The target was an AraC effector-binding domain-containing protein from Actinomycetes.

Target sequence: MTDTPDPSYLHAEPRTAVEFLEITRVPTVVRKMTDHPMSDMAAVFDSTFTALFPLLEVEGIKPVGPAFSLHHRMPTETSTFEVGVPVDRLLAEAVTTDSGVVLESSSLPGGSIATVSHLGPYDDLGEAWDEFTGRVMDGGAAPQLPFWEVYVTEPGPGADPASMRTDLYTMVGD

Starting nanobody, numbered sequentially along the chain: DVQLQESGGGLVQAGGSLRLSCAASGSITDTFLAGWWRQAPGKEREFVARIGLGYSTRLADSVKGRFTISIDSAENTLALQMNRLKPEDTAVYYCFAQGRDKYWGQGTQVTVSS

This is the structural model for those sequences.
Amino acid sequence: MTDTPDPSYLHAEPRTAVEFLEITRVPTVVRKMTDHPMSDMAAVFDSTFTALFPLLEVEGIKPVGPAFSLHHRMPTETSTFEVGVPVDRLLAEAVTTDSGVVLESSSLPGGSIATVSHLGPYDDLGEAWDEFTGRVMDGGAAPQLPFWEVYVTEPGPGADPASMRTDLYTMVGD
Amino acid sequence: DVQLQESGGGLVQAGGSLRLSCAASGSITDTFLAGWWRQAPGKEREFVARIGLGYSTRLADSVKGRFTISIDSAENTLALQMNRLKPEDTAVYYCFAQGRDKYWGQGTQVTVSS
Repeated sequence: MTDTPDPSYLHAEPRTAVEFLEITRVPTVVRKMTDHPMSDMAAVFDSTFTALFPLLEVEGIKPVGPAFSLHHRMPTETSTFEVGVPVDRLLAEAVTTDSGVVLESSSLPGGSIATVSHLGPYDDLGEAWDEFTGRVMDGGAAPQLPFWEVYVTEPGPGADPASMRTDLYTMVGD
Repeated sequence: DVQLQESGGGLVQAGGSLRLSCAASGSITDTFLAGWWRQAPGKEREFVARIGLGYSTRLADSVKGRFTISIDSAENTLALQMNRLKPEDTAVYYCFAQGRDKYWGQGTQVTVSS
């Protein structure tokens, strides 16, 4: 029997001010990319989720939150990152799908985090991260790796770009 | 431990260009912030440029449009491209990175003559 509570990092309402939380480790199923071009992120997302959701259905695994990307280092033109969803049960072993995408079990970290919601278009995420990390440091904490983004809303017909929501997360220490 | 070493400083005529590099002994992308600060004689150290999480950059107003910051993760170096240099850009330039700890380089002298 699996516990299926919402991941502790999720919140229904946007966080308009930086919040500091203690969260538990969250199991995930992901595609891992090493030193992969950031310019290719849309294609990575498309191919990953085209493969991911059919696999999860066949395996009887349920997503328990929105899609995310988690980065193990500060990005440059490239990054080392994971793309996936939080899940109620891990894969037993890595799977290479028909399209060649490799999917495997992983986790979002547990521990002390800072978080804020970005309401607006994806093009503004860089500025949002700069403001966010500045606010974390103003609060007396230090951002630490990894960091992740949770894509709470998906773009759709008639969607107001200002109403798009991406939640930002970073580990923190003293 | 990350150890930082700057290079690329020197003497240049006003209007010229220089490219500073900062080599790191540990992975610079394992930090959440990397950047450049400078100190002119008799003045306090001041911010020049930084790059951080989400691949965001910020530049001081005095250098905006003239300087560009980048990280080459394959070379494990932080770079500062300085164009249209002015005499007031004369300073010792320090590489800085921050993760769990703060790391400073030893500095490299940039001198811009009129």

All structures were computed rather than measured, as was every judgment of whether a swap raised, lowered or preserved binding.

## Variant 1: position 53

The first variant had arginine in place of the binder's Leu53, a CDR2 residue that lay against the target's Trp129, Thr133 and Phe147. Relative to the starting design, predicted binding deteriorated sharply. No reliable bound structure emerged, probably because a charged group is costly to bury among aromatic rings. Leucine was kept.

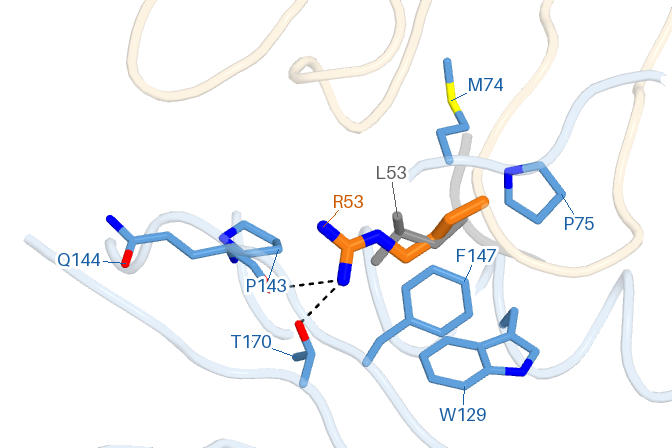
Arginine in place of Leu53 near the target's Trp129 and Phe147, with the old side chain gray, the new one orange and target residues blue. Dashes in these pictures mark polar contacts in a single prediction; the text goes by what most predictions agree on, which may be fewer bonds.

## Variant 2: position 34

Glycine was put in place of Ala34 in CDR1, which only grazed the target's Met74. The computed strength of binding shrank. Gly34 made no lasting contact, although the binder's Leu33 now met the target's Met137. Removing the methyl group may have loosened the support for the loop, and alanine stayed.

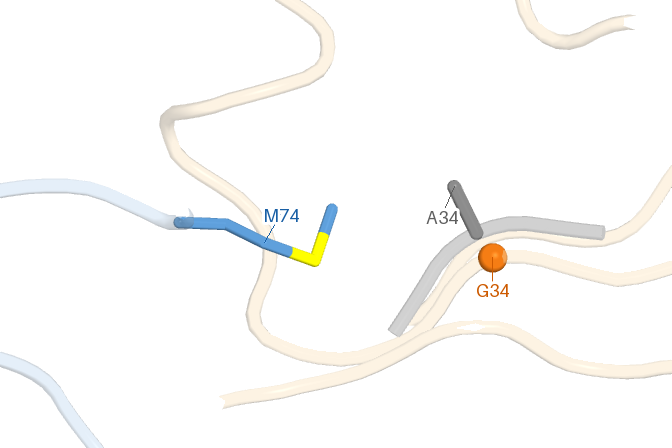
Glycine in place of Ala34, with the target's Met74.

## Variant 3: positions 50 and 58

This variant had alanine in place of Arg50 and phenylalanine in place of Arg58. Both CDR2 arginines had formed salt bridges with the target's Asp130. It was predicted to bind far less strongly than the starting design, and could not be placed on the target with confidence. Leaving Asp130 without its positive partners was the likely cause, though neither swap could be blamed individually. Both arginines were retained.

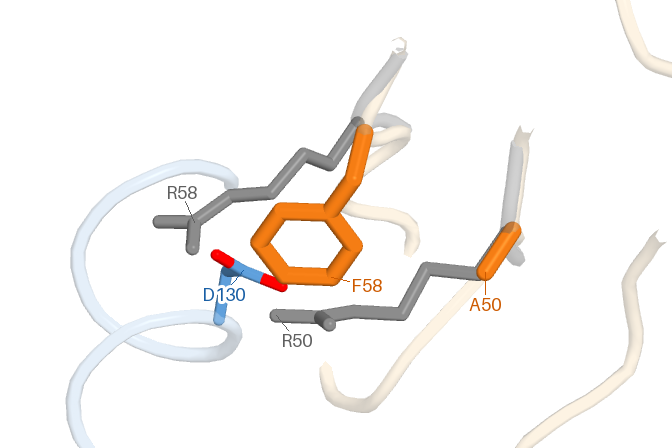
Alanine in place of Arg50 and phenylalanine in place of Arg58, overlaid on the earlier pose beside the target's Asp130.

## Variant 4: position 28

Arginine was tried in place of Ile28, a CDR1 residue in marginal contact with the target's Met74. Predicted binding after the swap was weaker. Arg28 found no stable partner, and the neighboring Thr29 lost its contact with the target's Arg73 and its backbone hydrogen bond to Met74. Isoleucine, which was kept, may have helped hold this stretch of loop in position.

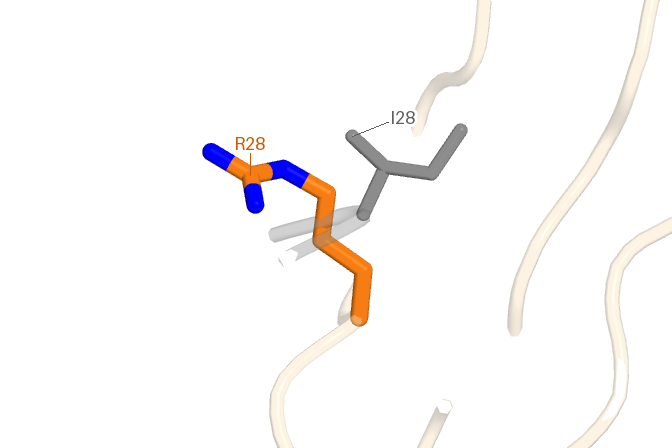
Arginine in place of Ile28, with no target residue close enough to be drawn.

## Variant 5: position 29

Glutamine went in place of Thr29 in CDR1, which rested on the target's Arg73 and Met74 and shared a backbone hydrogen bond with the latter. The modelled affinity came out behind that of the starting design. Gln29 preserved the bond and the Arg73 contact, but lay against Thr76 instead of Met74. Compact threonine apparently fitted better than a long, flexible side chain, and it remained.

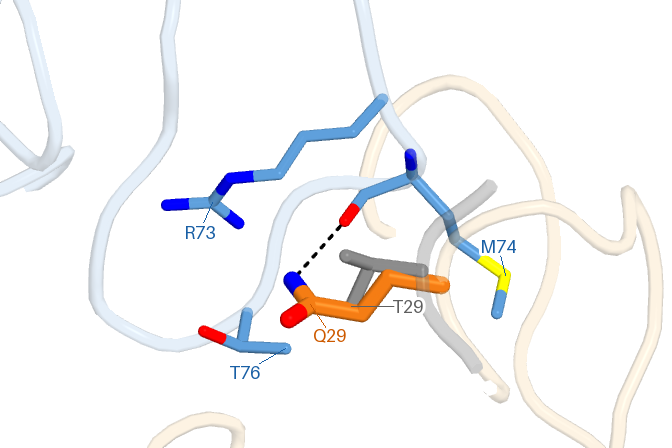
Glutamine in place of Thr29, with the target's Arg73, Met74 and Thr76.

## Variant 6: position 53

This variant carried phenylalanine in place of Leu53, the residue lying against the target's Trp129, Thr133 and Phe147. Relative to the starting design, predicted binding improved. The ring kept Trp129 and Phe147 and also reached Met74, Pro143, Gln144 and Leu145, while the binder's Phe32 took up the contact with Thr133. A larger, flat side chain probably filled this mostly nonpolar pocket more completely. The variant became the best design so far.

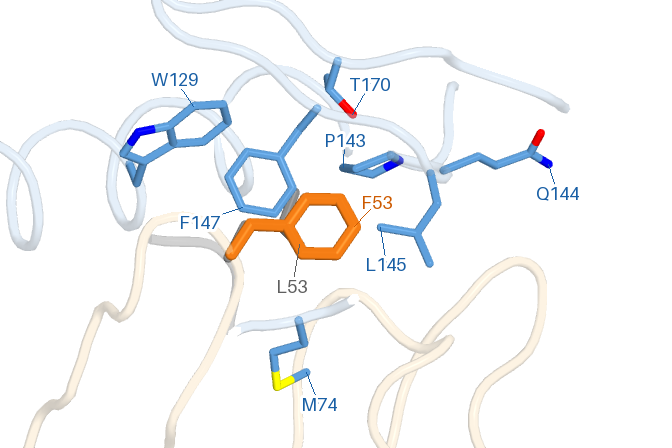
Phenylalanine in place of Leu53, among the target's Met74, Trp129, Pro143, Gln144, Leu145 and Phe147.

## Variant 7: position 99

Tryptophan was put in place of Gly99 in CDR3, which just brushed the target's Ala142. The computed strength of binding fell. Trp99 made no persistent contact. The binder's Ile51 gained the target's Met74, but Phe53 lost it, and Phe32 lost Thr133. The bulky ring seemed to shift the fit without adding anything itself, so glycine stayed.

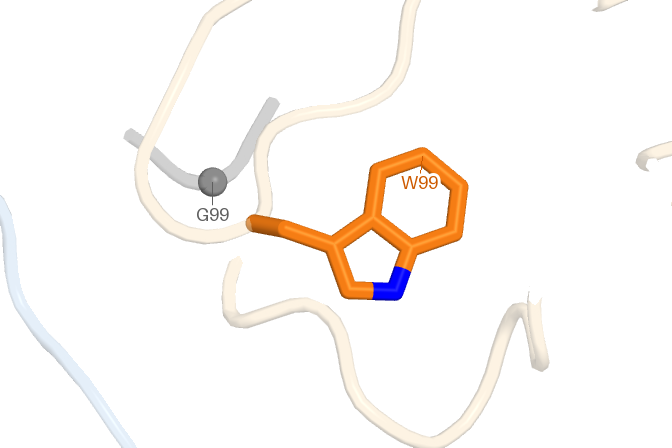
Tryptophan in place of Gly99, with no target residue near enough to be shown.

## Variant 8: position 54

Leucine went in place of Gly54 in CDR2, which lightly touched the target's Pro75, Gly126, Trp129 and Phe147. The variant was predicted to bind much less strongly than the best design so far, and gave no dependable pose. There was probably no room for leucine here, or the loop needed a backbone shape that glycine adopts more easily. Glycine was kept.

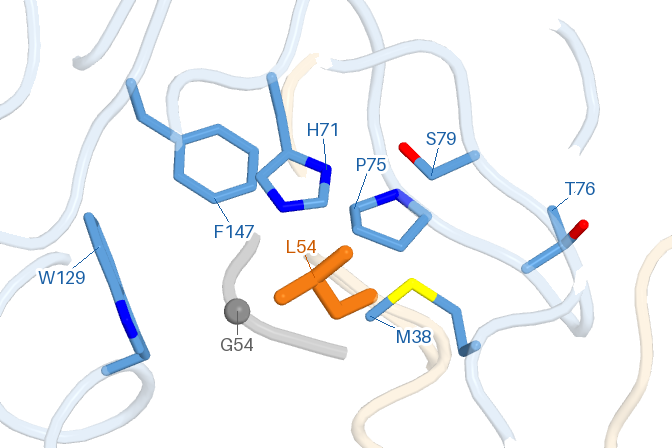
Leucine in place of Gly54, overlaid on the earlier pose near the target's Pro75, Trp129 and Phe147.

## Variant 9: positions 50 and 54

Histidine in place of Arg50, a salt-bridge partner of the target's Asp130, was combined with leucine in place of Gly54, which skirted Pro75, Gly126, Trp129 and Phe147. Predicted binding after these swaps was far weaker, again with no reliable complex. Histidine is shorter than arginine and usually uncharged, but Leu54 alone had already caused a large drop, so the effect of His50 remained unknown. Neither was adopted.

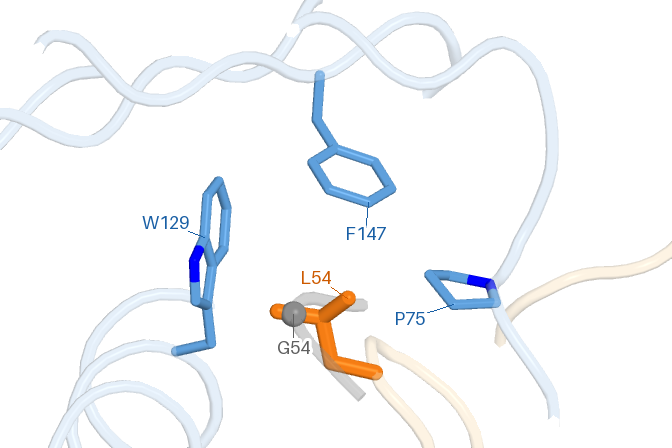
Leucine in place of Gly54, with the target's Pro75, Trp129 and Phe147.

## Variant 10: position 31

Phenylalanine was tried in place of Thr31, a CDR1 residue that grazed the target's Met74. The modelled affinity came out ahead of the best design so far. Phe31 also made only glancing contact with Met74, so the contacts did not explain the gain. The swap was carried forward alongside Phe53.

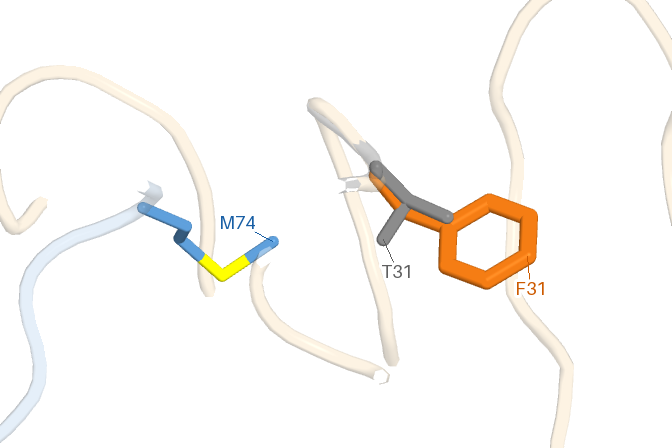
Phenylalanine in place of Thr31, beside the target's Met74.

## Variant 11: position 55

This variant had aspartate in place of Tyr55 in CDR2, whose ring now lay on the target's Met38, Pro75 and Thr76. Relative to the best design so far, predicted binding deteriorated severely, and the pose became uncertain. A short carboxylate presumably could not cover the same surface, and may have been repelled by the target's nearby Glu77. Tyrosine remained.

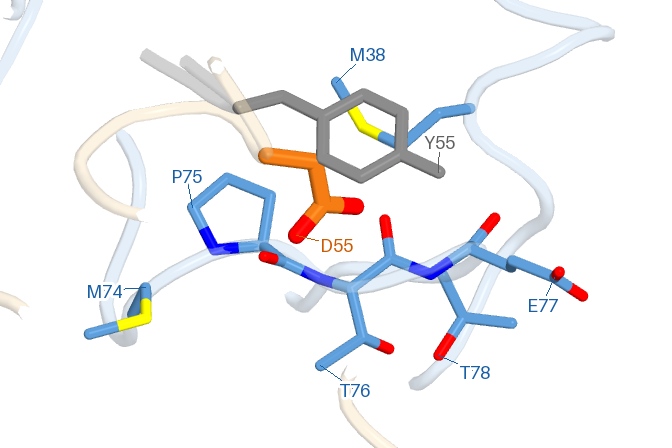
Aspartate in place of Tyr55, overlaid on the earlier pose by the target's Met38, Pro75, Thr76 and Glu77.

## Variant 12: position 53

Leucine was put back in place of Phe53, which contacted the target's Met74, Trp129, Pro143, Gln144, Leu145 and Phe147. The computed strength of binding shrank. Leu53 returned to Trp129, Thr133 and Phe147, and new contacts from the binder's Phe32 to Ala142 and Ser56 to Asp130 did not compensate. The reversal supported the inference that the ring filled the pocket better, and Phe53 stayed.

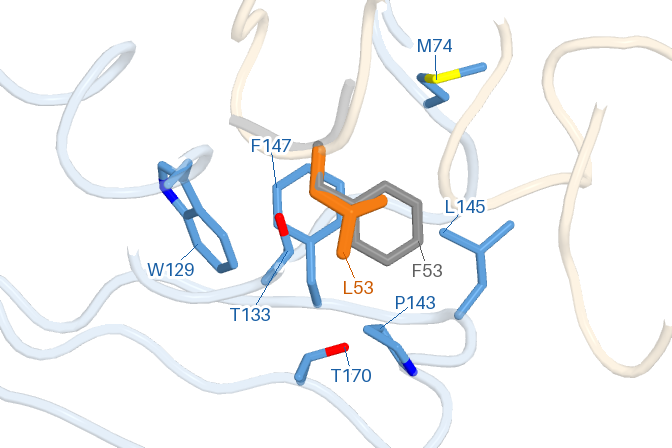
Leucine in place of Phe53, with the target's Trp129, Thr133 and Phe147.

## Variant 13: position 53

Tyrosine in place of Phe53 added a hydroxyl to the ring in the pocket lined by the target's Trp129 and Phe147. The variant was predicted to bind less strongly than the best design so far. Tyr53 lost Pro143 and Gln144, and the binder's Tyr55 came away from Pro75 and Thr76, although Arg58 gained a salt bridge with Glu127. The pocket seemed to accommodate the polar tip poorly, so phenylalanine was retained.

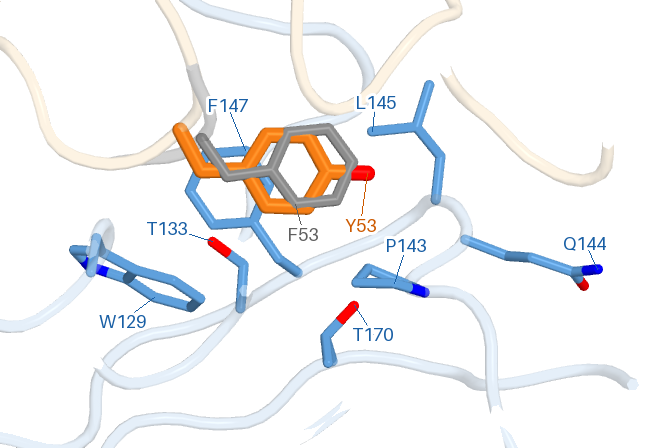
Tyrosine in place of Phe53, with the target's Trp129, Pro143, Gln144, Leu145 and Phe147.

## Variant 14: position 31

Isoleucine went in place of Phe31, which lightly touched the target's Met74. Predicted binding after the swap was weaker. Ile31 pressed more closely on Met74, and the binder's Asp30, Ser56 and Arg58 gained contacts. However, Thr29 lost its hold on Arg73 and Met74, including the backbone hydrogen bond, which probably outweighed those gains. Phe31 was kept.

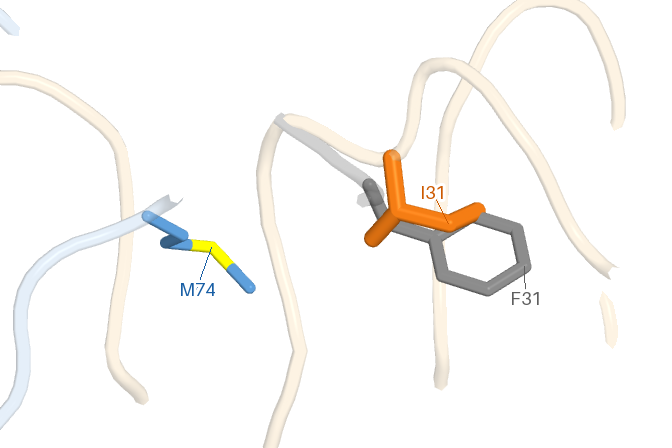
Isoleucine in place of Phe31, beside the target's Met74.

## Variant 15: position 52

Leucine was tried in place of Gly52 in CDR2, which brushed the target's Met74 and Pro75. The modelled affinity came out far behind the best design so far, with no trustworthy pose. As at position 54, sparse contact may have reflected a space too tight for a large side chain. Glycine stayed.

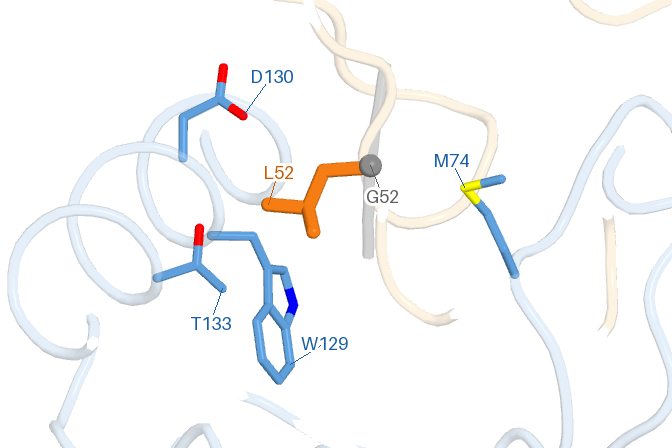
Leucine in place of Gly52, near the target's Met74, Trp129, Asp130 and Thr133.

## Variant 16: positions 55 and 56

This CDR2 variant had isoleucine in place of Tyr55, which covered the target's Met38, Pro75 and Thr76, and glycine in place of Ser56, which met Gly126. Relative to the best design so far, predicted binding deteriorated. Ile55 touched Asp130 instead, Gly56 held no lasting contact, and the binder's Thr29 lost Arg73. Uncovering the tyrosine's patch was a plausible cause, but either swap could have contributed. Both were dropped.

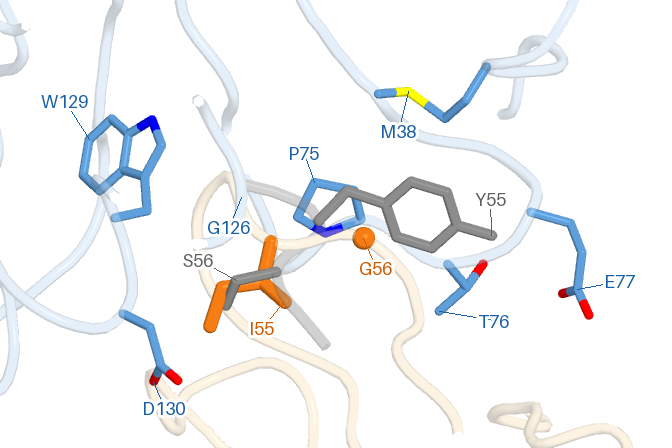
Isoleucine in place of Tyr55 and glycine in place of Ser56, with the target's Met38, Pro75, Thr76, Gly126 and Asp130.

## Variant 17: positions 57 and 100

Lysine in place of Thr57 in CDR2 was paired with glutamate in place of Arg100 in CDR3. Thr57 had no stable target contact, and Arg100 only grazed the target's Ala142 and Asp174. The computed strength of binding grew. Glu100 settled against Ala142 and hydrogen-bonded to Gln144, while Lys57 found no steady partner. The binder's Tyr55 also gained a hydrogen bond to the backbone of Thr76, and Ser56 reached Asp130. Glu100 offered the more visible explanation, but lysine might have helped by complementing the acidic target, and neither was tested alone. Both were carried forward.

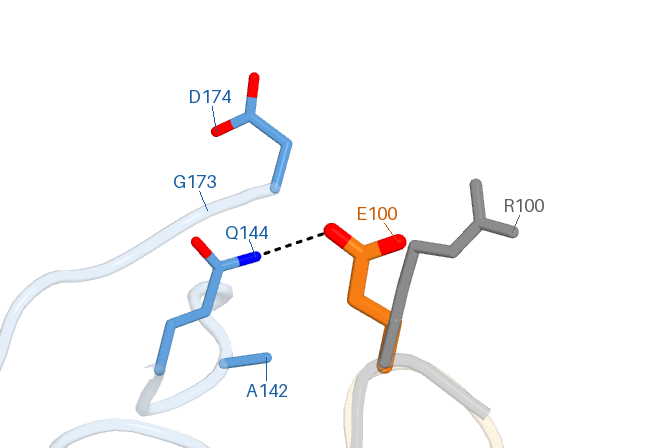
Glutamate in place of Arg100, with the target's Ala142, Gln144 and Asp174.

## Variant 18: positions 55 and 56

Proline was put in place of Tyr55, and leucine in place of Ser56. The tyrosine had lain on the target's Met38, Pro75 and Thr76 and bonded to the Thr76 backbone, while the serine touched Gly126 and Asp130. The variant was predicted to bind far less strongly than the best design so far. Leu56 kept the serine's partners, but Pro55 met only Leu125, and the binder's Thr29 no longer rested against Met74. Losing the aromatic ring and constraining the backbone may both have mattered, though the leucine's share was unknown. Neither swap was kept.

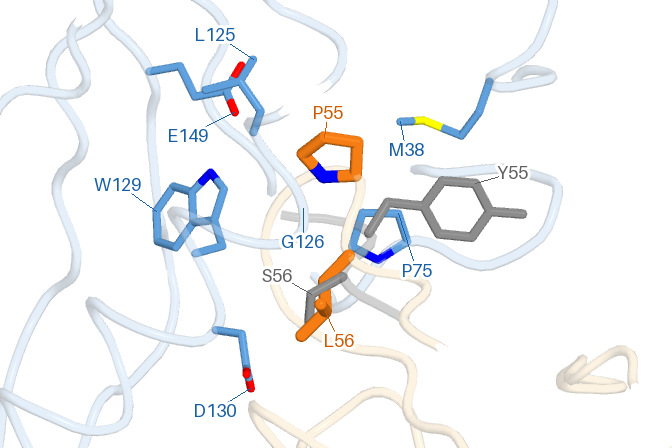
Proline in place of Tyr55 and leucine in place of Ser56, with the target's Met38, Pro75, Leu125, Gly126 and Asp130.

## The final design

Variant 17 was the best overall, carrying Phe31, Phe53, Lys57 and Glu100. It was predicted to bind far more strongly than the starting nanobody, with a confidently modelled interface.

Final sequence: DVQLQESGGGLVQAGGSLRLSCAASGSITDFFLAGWWRQAPGKEREFVARIGFGYSKRLADSVKGRFTISIDSAENTLALQMNRLKPEDTAVYYCFAQGEDKYWGQGTQVTVSS

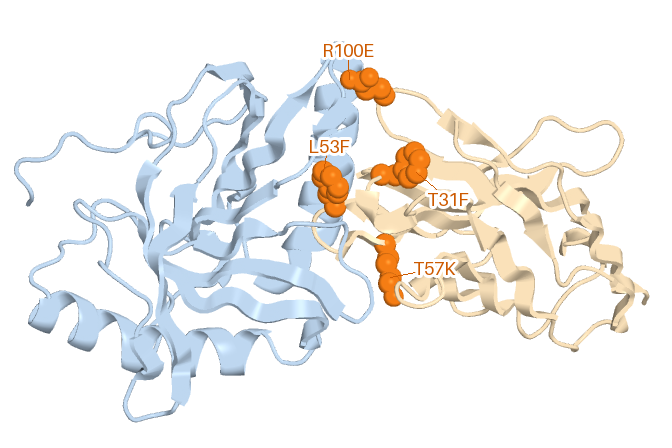
The final complex, with the target pale blue, the binder pale orange and the side chains that differ from the start as orange spheres.

## What the target wants from a binder

The predictions favored an interface centered on CDR2. Binder position 53 did best with phenylalanine, a nonpolar ring in the pocket around the target's Trp129 and Phe147, flanked by glycines at 52 and 54. Tyrosine at 55 covered the target's Met38, Pro75 and Thr76, and every variant lacking it fared worse. Arginines at 50 and 58 paired with the target's Asp130, with Arg58 also reaching Glu127.

In CDR1, the models favored Thr29, with its backbone bond to the target's Met74, together with Ile28, Phe31 and Ala34. The binder's Phe32, never varied, covered the target's Thr133, Met137 and Pro143. Lys57 and Glu100 were favored as a pair, with the glutamate bonding to the target's Gln144.

The predictions argued against a charge or hydroxyl at 53, bulk at 52, 54 or 99, removal of both Asp130-binding arginines, and swaps that dislodged Thr29, even when they added contacts elsewhere.